Researcher: The starting design is a nanobody against a Gemmatimonadota bacterium's transferrin-binding protein B C-lobe/N-lobe beta barrel domain-containing protein, possibly just one domain of it. Numbering is sequential along each chain.

Target: MTRTRFPLFSRAAALGLFFLTAGACGDDGPAGPGDDGFTANFTASVTGDVNTSMAGTAVFSTGTDPETGESAWVMYMTTGSDANQAFSSGENVAFFGLGAPEERAYVLEDITASEEFPDGGAAGWVLLFDGQTISGIFGSTGGTLTITSLSANRMDGTFTVTATGTIFDGQEATEGTVTVQGSFQATSGLFLVPFGG

Nanobody: QVQLQESGGGLVQPGGSLRLSCAASGSVSRIDGVGWYRQAPGKQREPVAISFGRIITDYAEPVKGRFTISRDNAQNKVYLQMNSLKPEDTAVYYCWLLVLRQLVLSWGQGTQVTVSS

In silico complex, binder last:
């Protein structure tokens, strides 16, 4: 295929750590899956205009805007072997919202309809690569994220997200819709912290 | 369409400083994520710094304490202040941004940073 000169190092961003960071994660962040006896993981299936299965690592982060004091959280899941690859290759799903994360069900918002970050709710995206070339980018339009267990260094849950976006197939970009259903056991950590493969 | 233009690269001595800029143009909604990535010859690309919503800022371990990412949302610009530069920082530096409302992930064309005596 051909193009695009940029996607070879494509990356999506995610919202970071609140409480955070630090938090639980000082030197004890996910330094490697084996260090604390816990291995963060997720599994998911993608169906619809793209069909695939995912398994990999899950990390969550929270943060506070230093100017406004407003907080936010993100949880991301990647089939990549470490954080370096989460936004340049592999298959990736993420959720985010304002405030602190809570042990409850979140109704997933339409990410393309909102001028603002979800306040009290959540939204998500899906980012797919073929090698280091982006092959799909989708934003949530609905569904549910349920956080079933939450502590300073752990977030577990399940989700079903409906997402709409763009599929890149060689020289063509077409619109598509997928449903992603899965579960996760995430550890706290910074976006760029390596985790084992 | 969001287009990115990097500037500020160049040749600098070890211990020196550079400030990279990345300007976004086109029809740009709220920028949700921005970051810098680098690639040295023969090496895999690696993330350098990330800022999401001005709320999350994170740095790759080799640059912590030396590099600072910042952004000017009113002007749609992203910066990377690089201090105490080392020869191992030599690479092409790429900025990227994510606009979730538009479902756009865009990358710049890169700017060369060379740290050499």

How does it sit?

Modeller: All structures and outcomes here are computed, not measured. The nanobody's CDR2 rests on target strand residues G63 to D65 and A72, and on loop residues F117 and L190 to L192. CDR3 covers a hydrophobic patch including target F96, W125, L127 and I137, while CDR1 reaches the target's E115 loop.

Researcher: In CDR2, F52 lies against target F117. What does F to Y at position 52 do?

Modeller: Predicted affinity is about the same. The pose shifts and the tyrosine meets target V74, F87, W125 and F191, apparently an even trade.

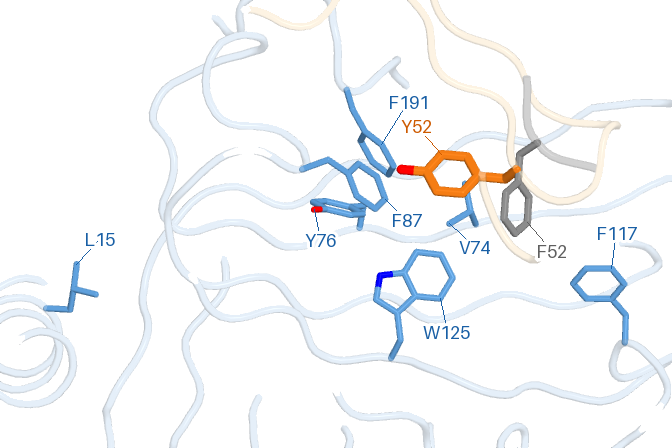
F to Y at position 52 near target V74, F87 and W125, with the old side chain gray, the new one orange and target residues blue. Throughout, dashed lines are the polar contacts of just the one model drawn; the text counts only contacts that most of the models share.

Researcher: CDR3's R101 forms a salt bridge with target E115 and hydrogen bonds to the backbone of T112 and S114. What about R to S at position 101?

Modeller: There is little change in predicted affinity. Serine only touches target E115, so those polar bonds seem dispensable.

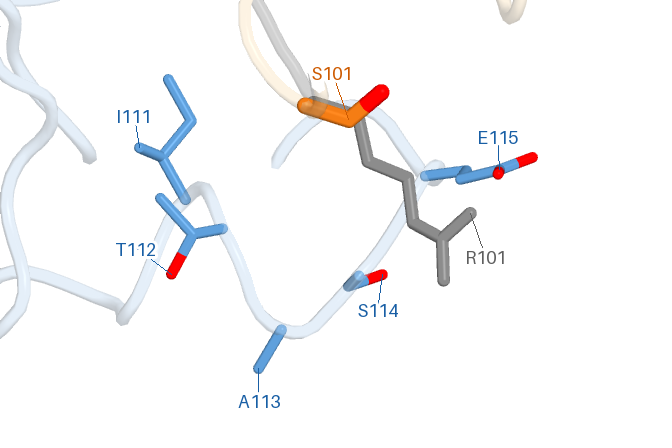
R to S at position 101, beside target T112, S114 and E115.

Researcher: Next come F to E at position 52, R to Y at 54 and I to F at 55. In the original, F52 contacts target F117, R54 grazes D65, and I55 covers G63 to D65 and A72.

Modeller: Predicted affinity drops sharply. F55 adds target E70 and S71, but E52 and Y54 hardly touch anything, and CDR1 loses target F117. Charge near aromatic residues may hurt, though no substitution is isolated.

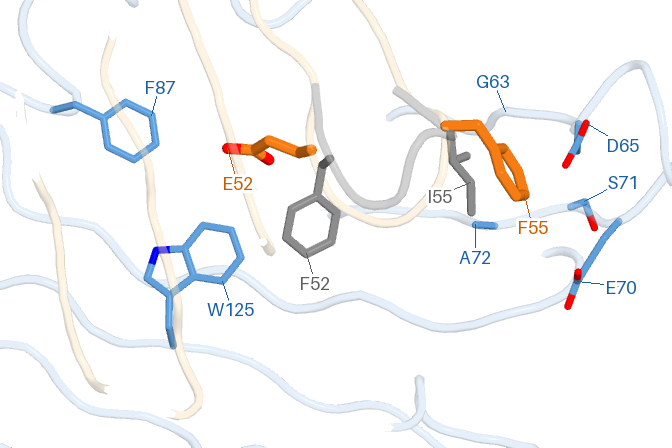
I to F at position 55 and F to E at 52, with target D65, A72 and F87.

Researcher: Binder I50 sits on target F191 and L192, and Y59 brushes L192. What of I to P at position 50 with Y to V at 59?

Modeller: Predicted affinity is lower. The pose shifts, and both new residues only skim that target loop. Proline may disturb the binder's strand as well as losing contact.

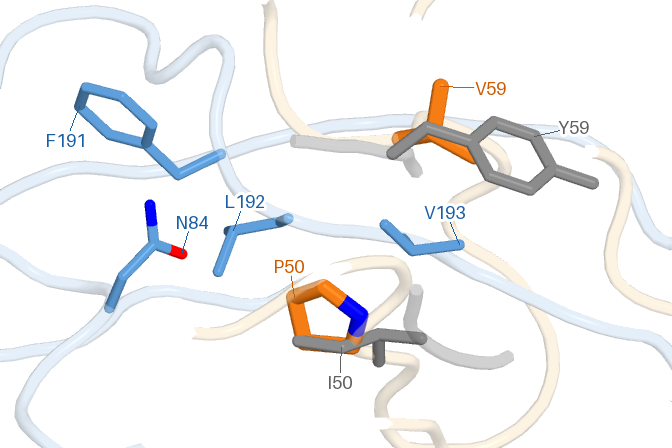
I to P at position 50 and Y to V at 59, near target F191 and L192.

Researcher: CDR2's I56 has no consistent target contact. And I to R at position 56?

Modeller: Predicted affinity is much lower, and no reliable pose emerges. The old contacts don't explain it, though a long, charged side chain may be hard to accommodate.

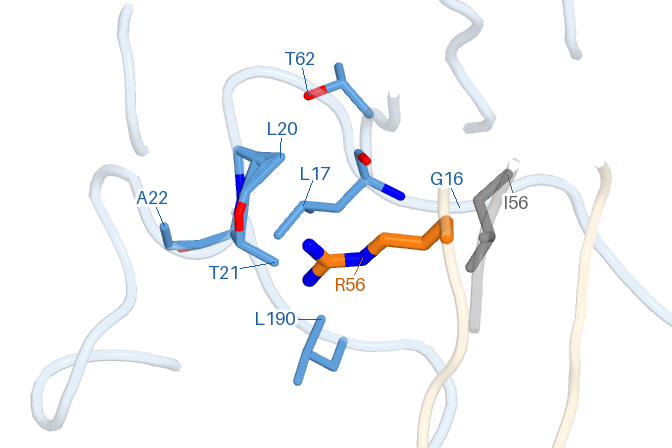
I to R at position 56, overlaid on the earlier pose near target T62 and L190.

Researcher: Suppose F to Y at position 52, by target F117, is paired with L to D at 105, where the CDR3 leucine touches target L127.

Modeller: Predicted affinity decreases steeply, leaving the pose uncertain. Since Y52 alone is neutral, the likely cause is aspartate facing a hydrophobic patch.

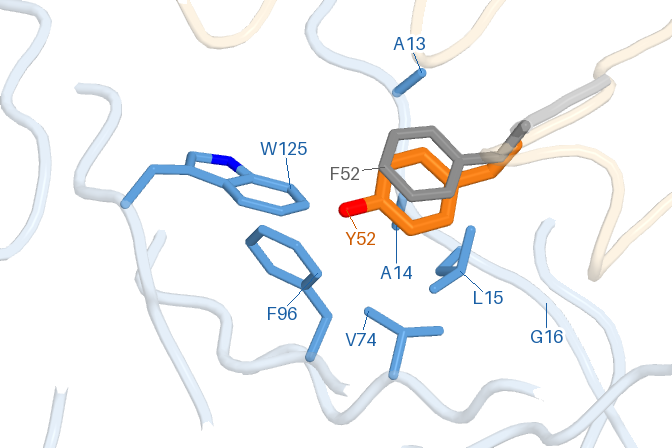
F to Y at position 52, overlaid on the earlier pose near target V74, F96 and W125.

Researcher: G53 in CDR2 makes no lasting contact. How does G to I at position 53 fare?

Modeller: Predicted affinity increases, and this becomes the working design. The pose adjusts, and isoleucine nestles against target A72, F96 and F117, probably filling a hydrophobic space that glycine leaves empty.

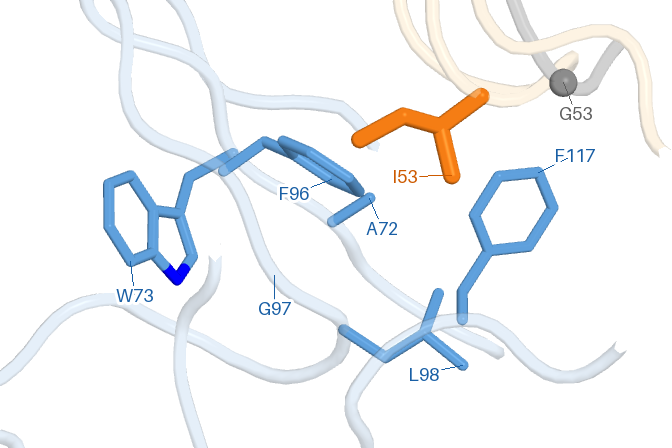
G to I at position 53, among target A72, F96 and F117.

Researcher: Binder I56 now lies on target S61 and A72 to V74, and L103 on I137, F138 and G165. What about I to V at position 56 with L to P at 103?

Modeller: Predicted affinity is higher again, so both enter the working design. V56 adds target T62 and F191, while P103 swaps F138 for T166. Valine may fit the strands more snugly, or proline may steady CDR3.

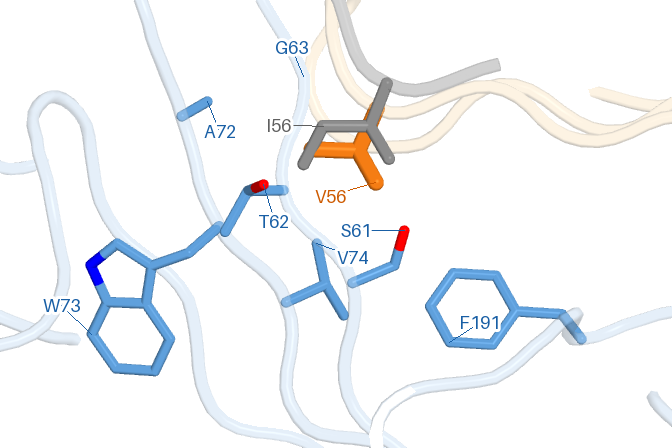
I to V at position 56, against target S61, T62 and V74.

Researcher: Take D to N at position 32, F to V at 52 and V to I at 104. CDR1's D32 grazes target I111 and F117, V104 grazes I137, and F52 now contacts V74, F87, W125 and F191.

Modeller: Predicted affinity holds roughly level, and the working design stays. N32 and I104 remain peripheral. V52 keeps those partners except F87, suggesting that a ring is optional there.

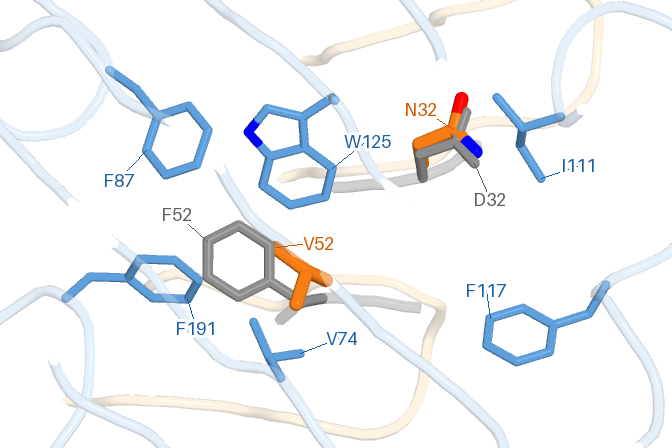
F to V at position 52 and D to N at 32, with target V74, I111 and W125.

Researcher: Then I to L at position 31, V to S at 56 and P to T at 103? I31 skims target F117, V56 sits on the S61 and V74 strands, and P103 touches I137, G165 and T166.

Modeller: Predicted affinity decreases. L31 stays marginal and T103 gains a hydrogen bond to target T166, but S56 retains only V74. That lost packing is the likeliest cost.

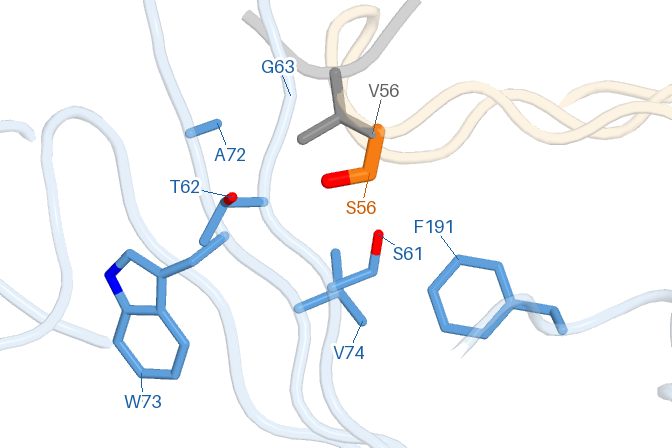
V to S at position 56, facing target S61, A72 and V74.

Researcher: What about V to E at position 56, on those same strands, plus R to Y at 101, where arginine contacts target T112 and S114?

Modeller: Predicted affinity is far lower. In a shifted pose, Y101 reaches target E115 to F117, but E56 loses its hold on the strands. Burying a charge there is probably costly, though tyrosine may share the blame.

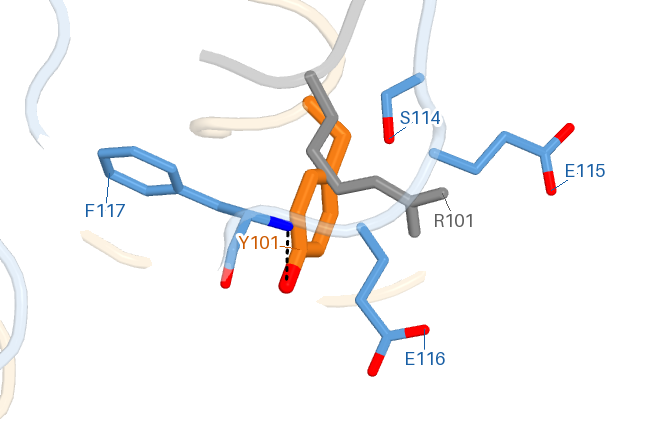
R to Y at position 101 near target E115 and F117, with the old binder overlaid on the new pose.

Researcher: Binder I53 touches target A72, V74, F96 and F117. What does I to L at position 53 do?

Modeller: It lowers predicted affinity. Leucine keeps only F96, and binder R30 loses its bonds to target I111 and S114 as the pose moves. The two are equally hydrophobic, so shape seems to matter.

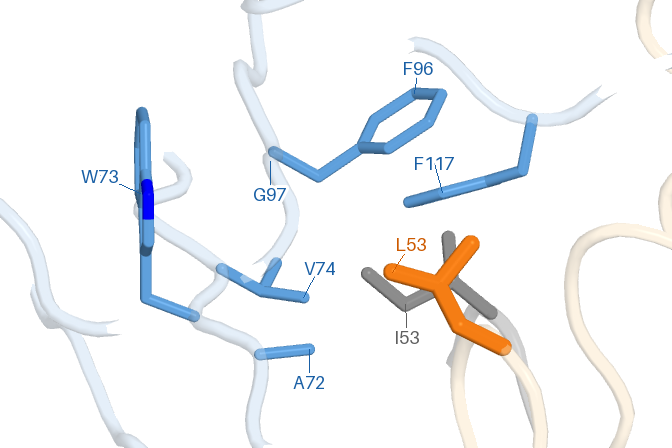
I to L at position 53, near target A72, V74 and F96.

Researcher: Consider I to A at position 53, V to D at 56 and D to E at 58. I53 and V56 share target A72 and V74, while D58 hydrogen bonds to the backbone of F191 and L192.

Modeller: There is a large decrease in predicted affinity. E58 still bonds to that loop, but A53 and D56 have no stable partners. Losing both hydrophobic anchors plausibly accounts for it.

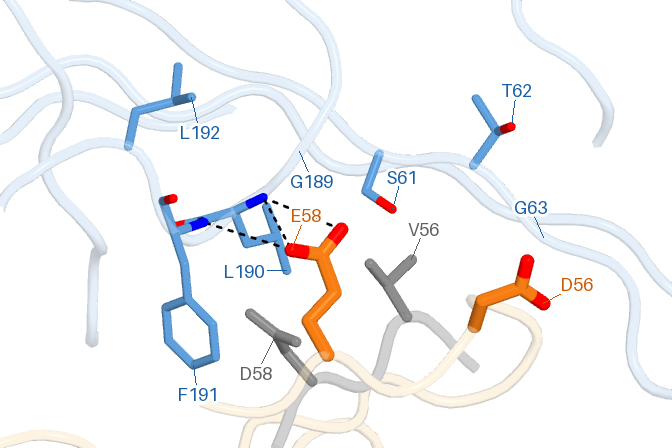
D to E at position 58 and V to D at 56, with target S61, L190 and F191.

Researcher: And I to S at position 53 with D to I at 58, replacing the residues by target F96 and the F191 backbone?

Modeller: Predicted affinity falls a long way, and the nanobody sits differently. S53 hydrogen bonds to target W125 and I58 meets F87, which apparently cannot replace the former packing and backbone bonds.

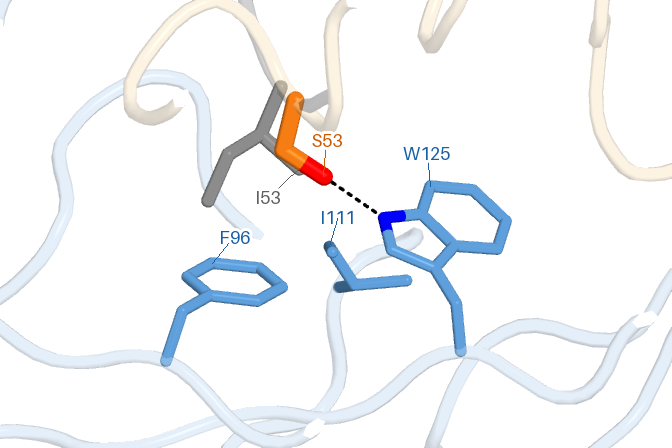
I to S at position 53 near target F96, I111 and W125, with the old binder overlaid on the new pose.

Researcher: In CDR3, take R to K at position 101, V to I at 104 and L to F at 105. R101 contacts target T112 and S114, V104 brushes I137, and L105 rests on I134 and I137.

Modeller: Predicted affinity increases, and the working design takes all three. K101 forms a salt bridge with target E115, I104 remains marginal, and F105 spreads across F87, L127, F129, I134 and I137. Framework Y37 also gains target A83 and N84. The ring's broader hydrophobic coverage is a plausible driver, but is not tested alone.

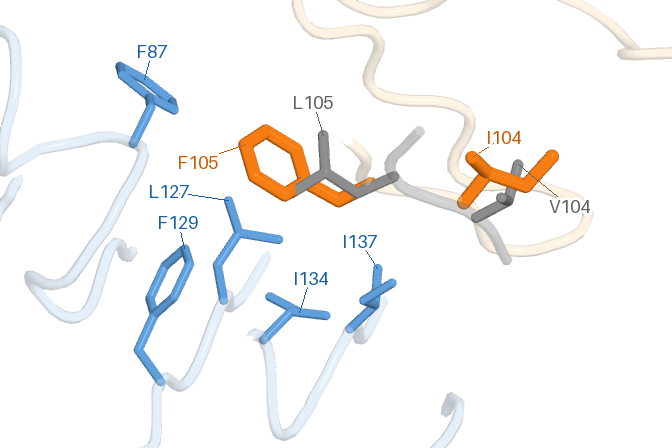
L to F at position 105 and V to I at 104, with target F87, F129 and I137.

Researcher: What about I to D at position 53, where isoleucine still meets target A72, V74, F96 and F117?

Modeller: Predicted affinity is lower. Aspartate merely grazes F117, and binder R30 loses contacts too. A carboxylate presumably suits this nonpolar hollow poorly.

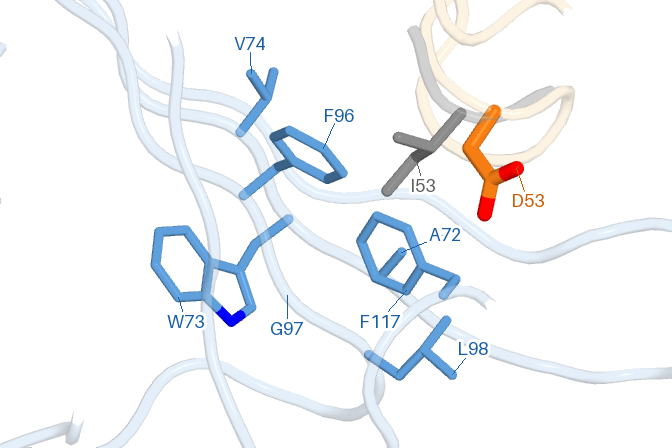
I to D at position 53, among target V74, F96 and F117.

Researcher: Binder W96 leans on target F87, and K101 pairs with E115. How about W to Y at position 96 with K to N at 101?

Modeller: Predicted affinity decreases greatly. N101 bonds to the target's S114 backbone, but Y96 hardly reaches F87, and binder Y37 loses A83 and N84 as the pose shifts. The earlier tolerance of serine at 101 tentatively implicates the smaller ring at 96.

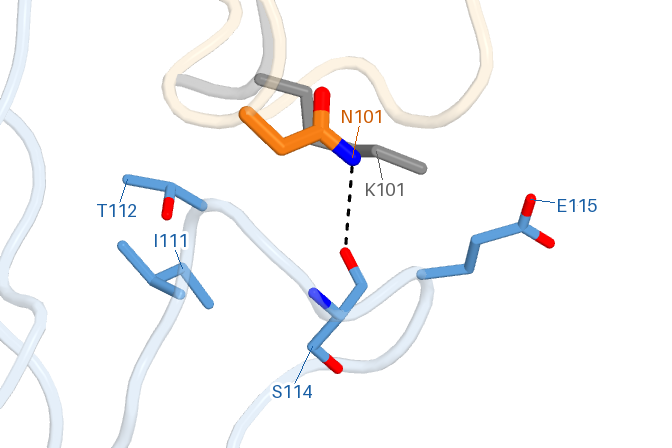
K to N at position 101, beside target T112, S114 and E115.

Researcher: Which design is best overall?

Modeller: The one carrying I53, V56, K101, P103, I104 and F105. Its predicted affinity is far higher than the starting design's, and its interface is modelled with confidence.

Final design: QVQLQESGGGLVQPGGSLRLSCAASGSVSRIDGVGWYRQAPGKQREPVAISFIRIVTDYAEPVKGRFTISRDNAQNKVYLQMNSLKPEDTAVYYCWLLVLKQPIFSWGQGTQVTVSS

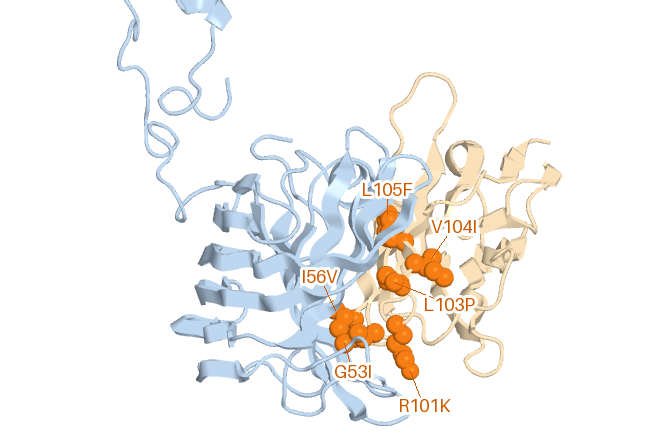
The final complex, with the target pale blue, the binder pale orange and side chains that differ from the start as orange spheres.

Researcher: What does this target want from a binder?

Modeller: The predictions favor well-fitted hydrophobic side chains: isoleucine at 53 against target A72, V74, F96 and F117, and a compact valine at 56 on the S61 and V74 strands. In CDR3 they favor phenylalanine at 105 over target F87, L127 and F129, and probably tryptophan at 96 beside F87. Keeping binder I50 and D58 by the target's L190 loop looks prudent, though neither is changed alone. Position 52 tolerates other largely nonpolar residues, and a salt bridge from 101 appears optional. The predictions argue against charge at 53, 56 and 105, and against small polar residues or even leucine in place of I53.